The target was a DUF4406 domain-containing protein from Gordonia, possibly a single domain of the full protein. Its sequence was: MAAHRIYISGPMTGYPSFNFPAFEQAANMLRAIGYDVVSPHEFGEEGEGKSWADYLREDLIAMLDGCTAVATLTGWEESRGAQLEVHVASALEMRVERLEWWAAQPVFGSAV

The site comprised two helical stretches, a neighboring strand residue and a loop near the C terminus. The starting design was a 75-residue minibinder: SEVERQIDETADRIRALYKKEYGRDFNYPVGTMEELIDFLEAAAATILSTDDPAFAEELFALFVELKRLAAEAAQ

Binder helix 2 lay across target Gln25, Met29 and the stretch from Arg98 to Pro106, while helix 3 reached from target Met29, Ala32 and Ile33 to Ala103 and the loop. All structures were computed, so every effect on binding is a prediction rather than a measurement. Each trial applied one or more swaps to the incumbent, the best design up to that point.

In trial 1, L48W was predicted to be strongly harmful. Binder Leu48, on helix 2, had nestled among target Gln25, Met29, Leu99 and Glu100. The tryptophan variant yielded no reliable binding arrangement, possibly because the indole was too large for that space.

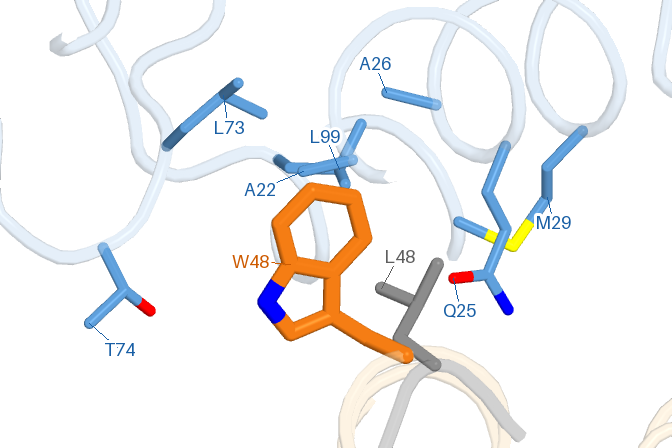
L48W beside target Gln25, Met29 and Leu99, with the old side chain gray, the new one orange and target residues blue. Dashes in these pictures mark polar contacts in a single prediction; some don't hold up in repeat predictions, and the text doesn't count them.

Trial 2, L48Y, was computed to be unfavorable. The tyrosine kept target Leu99 and reached Ala22 and Leu73, but gave up Gln25, Met29 and Glu100. The longer aromatic side chain apparently could not occupy the leucine's seat, and its new partners did not compensate.

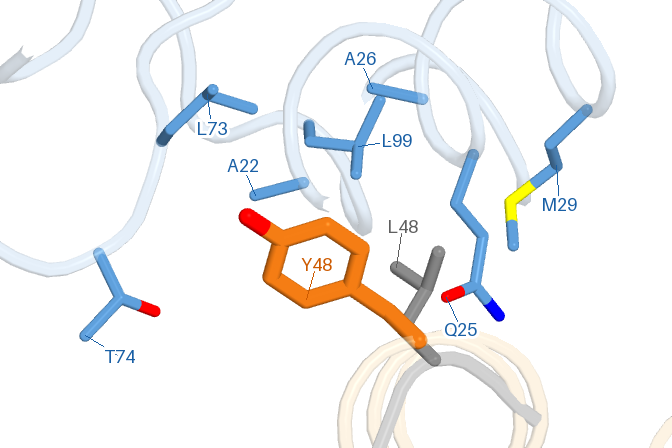
L48Y with target Ala22, Met29, Leu73 and Leu99.

E41Q, in trial 3, was predicted to be harmful. Binder Glu41, on helix 2, had formed a salt bridge with target Arg98 and rested against Glu100 and Trp101. The variant could not be placed with confidence. Because glutamine is similar in size but neutral, the lost charge was the likely cause.

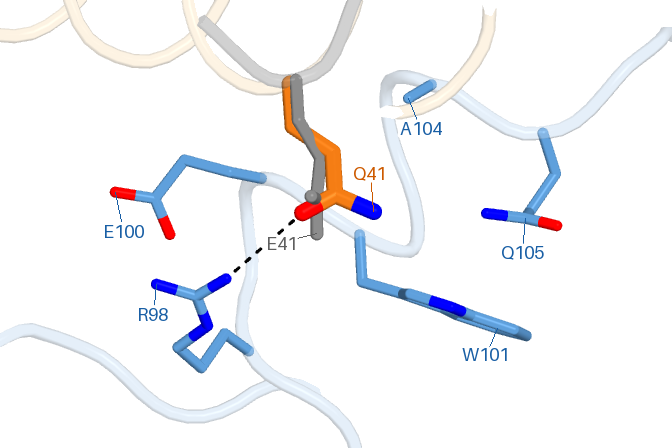
E41Q near target Arg98, Glu100 and Trp101.

Trial 4 introduced I37Y+E41H, which was computed to be highly unfavorable. The swaps replaced binder Ile37, a helix 2 contact for target Pro106, and removed the carboxylate facing target Arg98. No dependable complex emerged. Loss of the salt bridge plausibly contributed, although neither swap was tested alone.

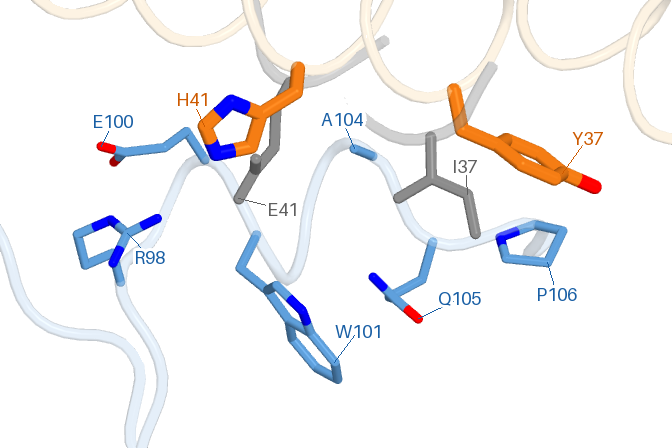
I37Y+E41H with target Arg98, Trp101 and Pro106.

For F63V, trial 5, the predicted effect was very harmful. Binder Phe63, on helix 3, had leaned on target Ala103, and with valine the binding mode became uncertain. The short, branched side chain may have left a gap at the interface or supported the binder's own helices less well.

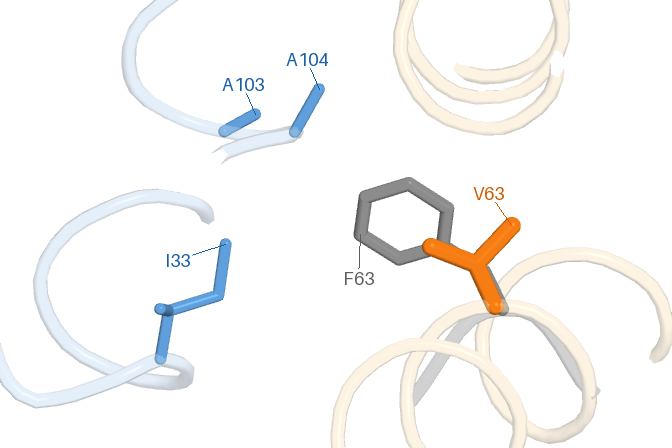
F63V laid onto the earlier design's pose, near target Ile33, Ala103 and Ala104.

In trial 6, E41Q+A45K was computed to be strongly unfavorable. The bridge from binder Glu41 to target Arg98 was again removed, and no credible placement was found. Binder Ala45 had only grazed target Glu100. Lysine might seem suited to that acidic neighbor, yet the pair fared worse than E41Q alone.

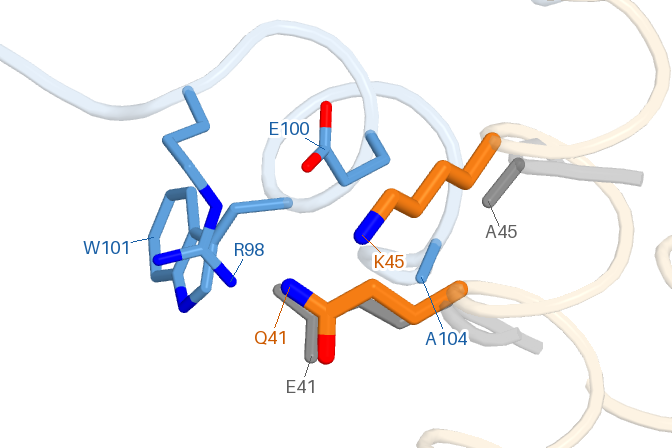
E41Q+A45K beside target Arg98, Glu100 and Trp101.

A45V+Q75K was predicted to be harmful in trial 7. Binder Ala45 had made only marginal contact with target Glu100, and the binder's terminal Gln75 had no consistent partner. The variant's position on the target was unresolved. Valine suits helices less well than alanine, but the contacts did not explain the result.

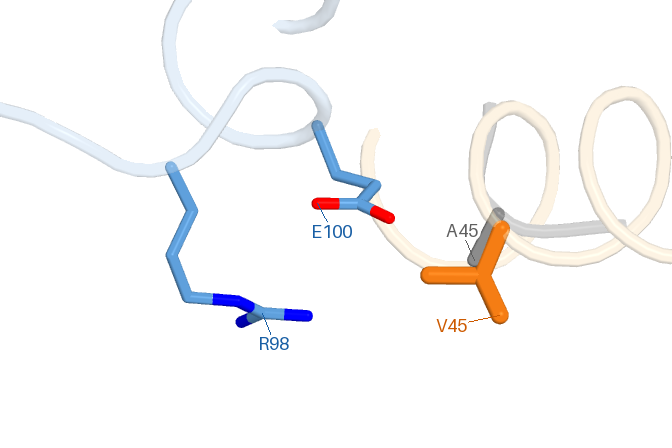
A45V near target Arg98 and Glu100.

Trial 8 tested F60I, and the computed effect was unfavorable. Binder Phe60, on helix 3, had covered target Met29 and Ala32, whereas isoleucine merely brushed Ala32. Binder Leu48 picked up target Ala26, but this apparently did not offset the reduced nonpolar cover over Met29.

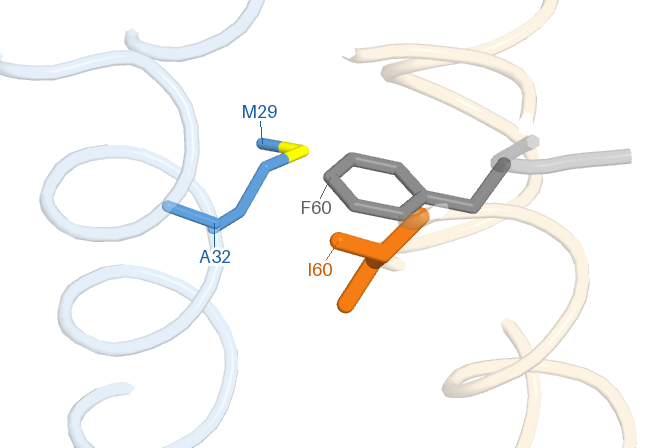
F60I against target Met29 and Ala32.

In trial 9, I37R+S49E was predicted to be harmful. Binder Ile37 had pressed against target Pro106, while arginine only skimmed Ala104, Gln105 and Pro106. Binder position 49, also on helix 2, had no lasting target contact before or after. Either the looser packing or the added acid could have been responsible.

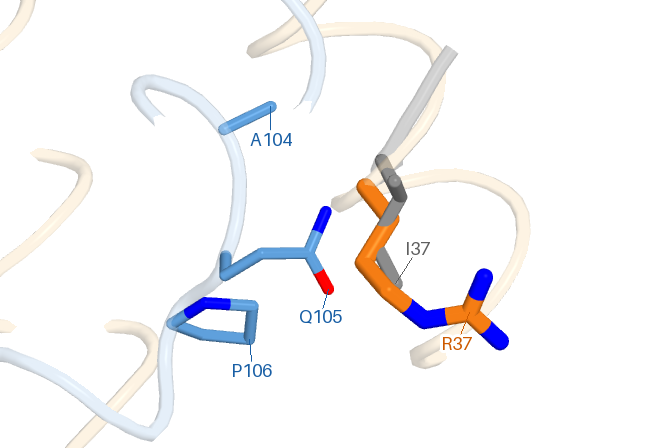
I37R alongside target Ala104, Gln105 and Pro106.

E41D+L48F, trial 10, was computed to be very unfavorable. Aspartate preserved the charge facing target Arg98 but shortened its reach, and phenylalanine put a rigid ring where leucine had fitted between target Met29 and Leu99. The complex was poorly defined, and the two effects could not be separated.

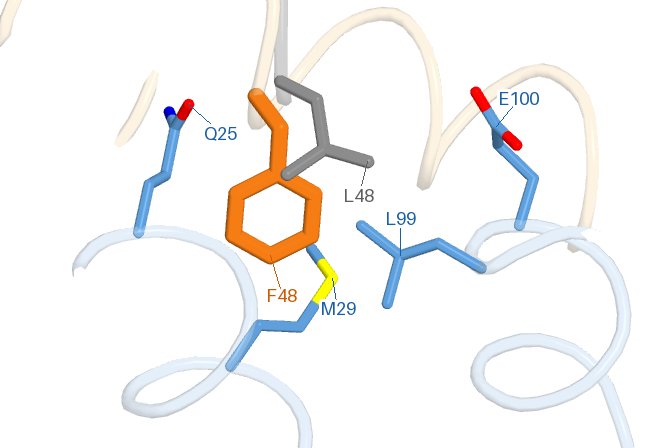
L48F superimposed on the earlier design's pose, with target Gln25, Met29, Leu99 and Glu100.

Trial 11, A45L+F60Y, was predicted to be highly harmful. One swap added bulk beside target Glu100, and the other added a hydroxyl to the ring that had covered target Met29 and Ala32. No trustworthy pose resulted. Crowding and burial of a polar group were both possible explanations.

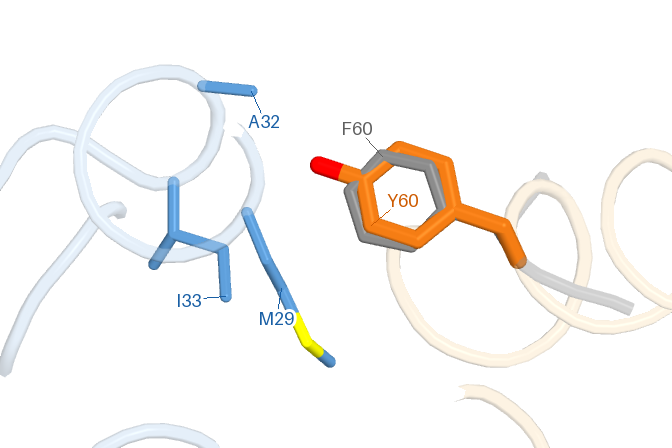
F60Y near target Met29, Ala32 and Ile33.

The computed effect of E41D+L48Y in trial 12 was strongly unfavorable. The incumbent's contacts around target Arg98 and Met29 gave way to an uncertain binding mode. L48Y alone had retained a pose and cost less, suggesting that the shorter acid at binder position 41 added to the damage.

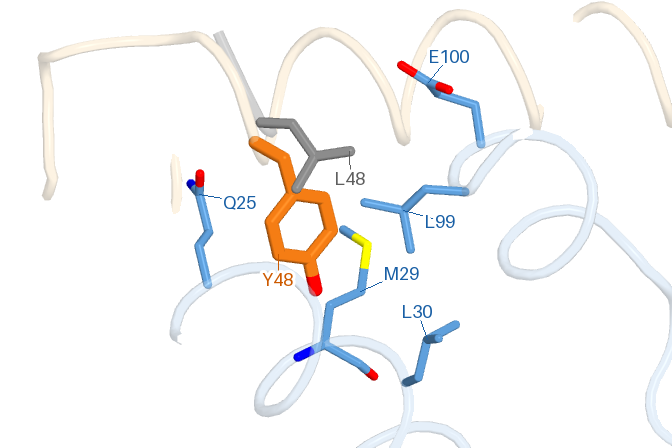
L48Y overlaid on the earlier design's pose, among target Gln25, Met29, Leu30 and Leu99.

In trial 13, L40P+L48N was predicted to be severely harmful, leaving the starting design as the incumbent. Binder Leu40 had contacted target Ala104, and Leu48 the patch around target Met29. The variant had no convincing placement. Proline could have disrupted helix 2, while asparagine offered a small polar group to a largely nonpolar surface.

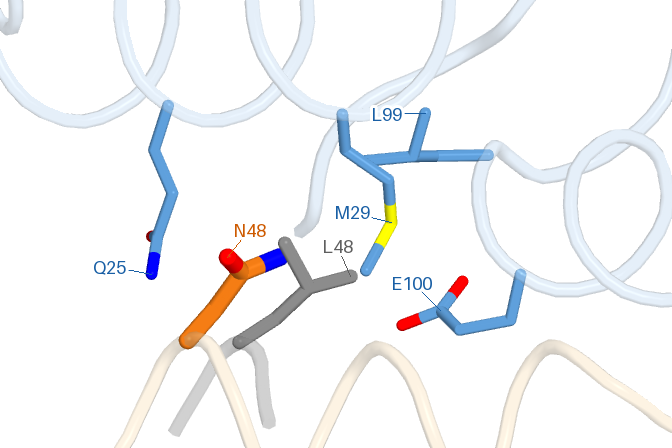
L48N laid onto the earlier design's pose, beside target Gln25, Met29 and Leu99.

Trial 14 introduced A56R+F60M, which was computed to be favorable and became the incumbent. Binder Ala56, on helix 3, had lacked a regular partner, but arginine reached target Gln25. Binder Met60 released target Ala32 yet held Met29, unlike the earlier isoleucine, and binder Ala44 and Phe63 also gained contact with Met29. Flexible methionine may have let the helices settle around that residue, although the benefit could not be assigned to either swap.

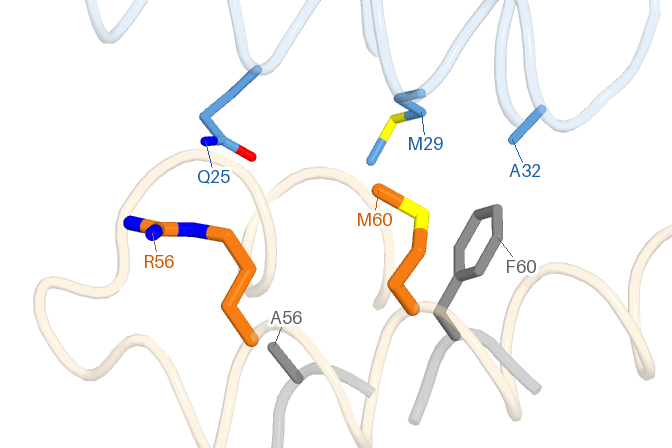
A56R+F60M with target Gln25, Met29 and Ala32.

I47D+K67V, in trial 15, was predicted to be strongly harmful. Binder Ile47, on helix 2, had rested on target Met29. Binder Lys67, on helix 3, had contacted target Ile33 and Gln105 and hydrogen-bonded to the backbone of Ala103 and Gln105. No reliable complex remained, plausibly because aspartate brought charge to a nonpolar contact and valine's side chain could not form hydrogen bonds.

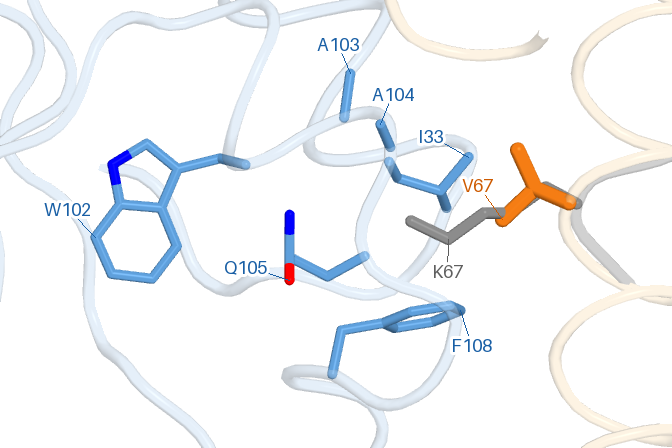
K67V superimposed on the earlier design's pose, near target Ile33, Ala103 and Gln105.

In trial 16, M33P+K67H was predicted to be helpful, and both swaps were carried forward. Binder Met33 had touched target Pro106, whereas proline had no persistent contact. Binder His67 lost the backbone hydrogen bond to target Ala103 but kept the one to Gln105, and lay against target Ile33 and Pro106. The imidazole may have suited the loop by combining a flat face with a polar group, though an effect of proline on the binder's shape was also possible.

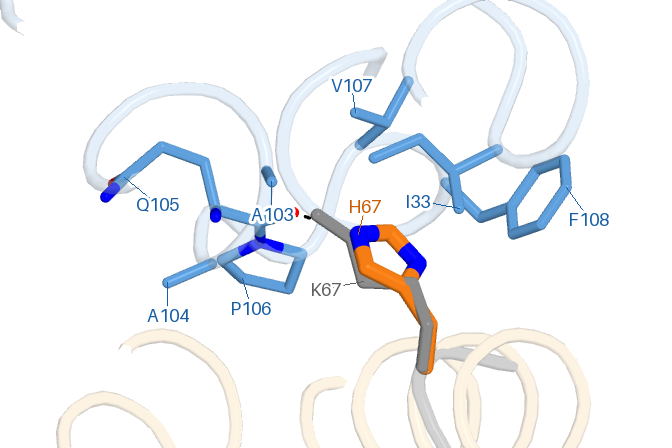
K67H among target Ile33, Ala103, Gln105 and Pro106.

Trial 17, I37R, was computed to be favorable and supplied the next incumbent. Old and new side chains alike only brushed target Ala104 and Gln105, while binder Ala44 regained contact with target Glu100. The local contacts did not explain the gain. Unlike in trial 9, S49E was absent and binder Ile37 no longer had packing against target Pro106 to lose, and either difference might have mattered.

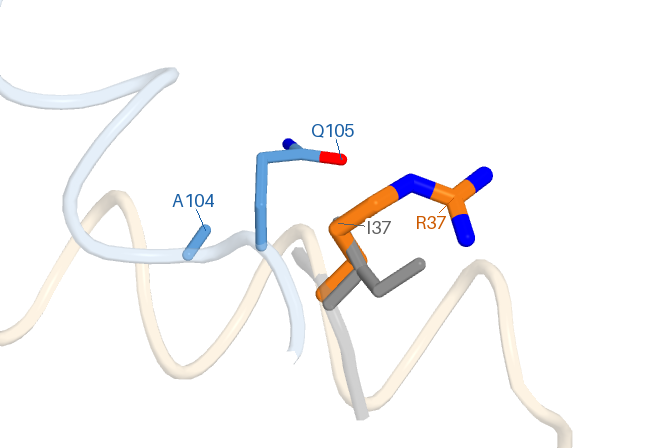
I37R beside target Ala104 and Gln105.

H67N was predicted to be harmful in trial 18 and was not kept. In the incumbent, binder His67 lay against target Ile33, Gln105, Pro106 and Val107. Asparagine hydrogen-bonded to the backbone of target Ala103 as well as Gln105, but its packing shrank to Ile33. Although binder Glu41 gained target Trp101 and Ala104, broad contact with the loop seemed to count for more than an extra hydrogen bond.

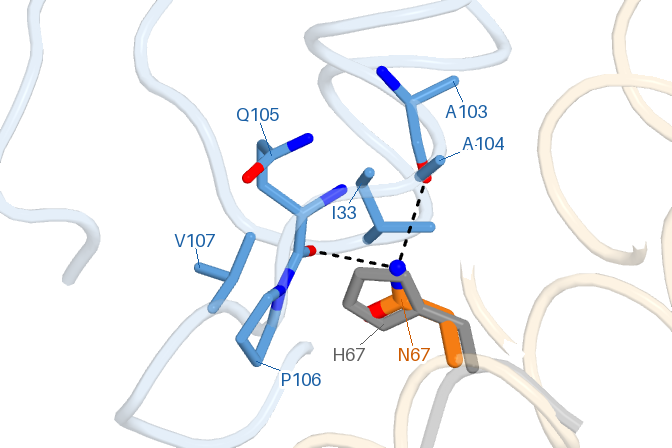
H67N with target Ile33, Ala103, Gln105, Pro106 and Val107.

The best design was therefore that of trial 17, carrying M33P+I37R+A56R+F60M+K67H. Together these swaps were computed to be strongly favorable relative to the start, and the interface was modeled with confidence. Its sequence was: SEVERQIDETADRIRALYKKEYGRDFNYPVGTPEELRDFLEAAAATILSTDDPAFREELMALFVELHRLAAEAAQ

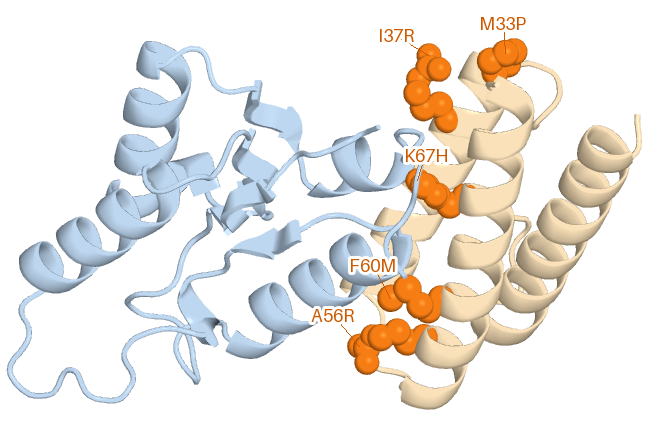
The final complex, with the target pale blue, the binder pale orange and side chains that differ from the start as orange spheres.

Overall, the predictions favored a binder that surrounded target Met29 with nonpolar side chains: Ala44, Ile47 and Leu48 from helix 2, and Met60 and Phe63 from helix 3. Binder Phe63 also covered target Ile33 and Ala103, and binder Leu40 met target Ala104. Around this center, they favored glutamate at binder position 41 to pair with target Arg98, and histidine at 67 to lie along the loop while hydrogen-bonding to the backbone of target Gln105. At the edges, binder Arg56 reached target Gln25, and binder Ala71 sat against target Pro106 and Phe108. Binder Arg56 with Met60, and Pro33 with His67, were introduced only as pairs, and Arg37 was predicted to help only as a single swap in the later background.

The predictions argued against large aromatic rings at binder position 48, loss of the charge at 41, beta-branched replacements at 60 or 63, and asparagine in place of His67. Less directly, paired swaps cautioned against a shorter acid at 41, larger residues at 45, polar groups at 47 or 48, valine at 67 and proline at 40.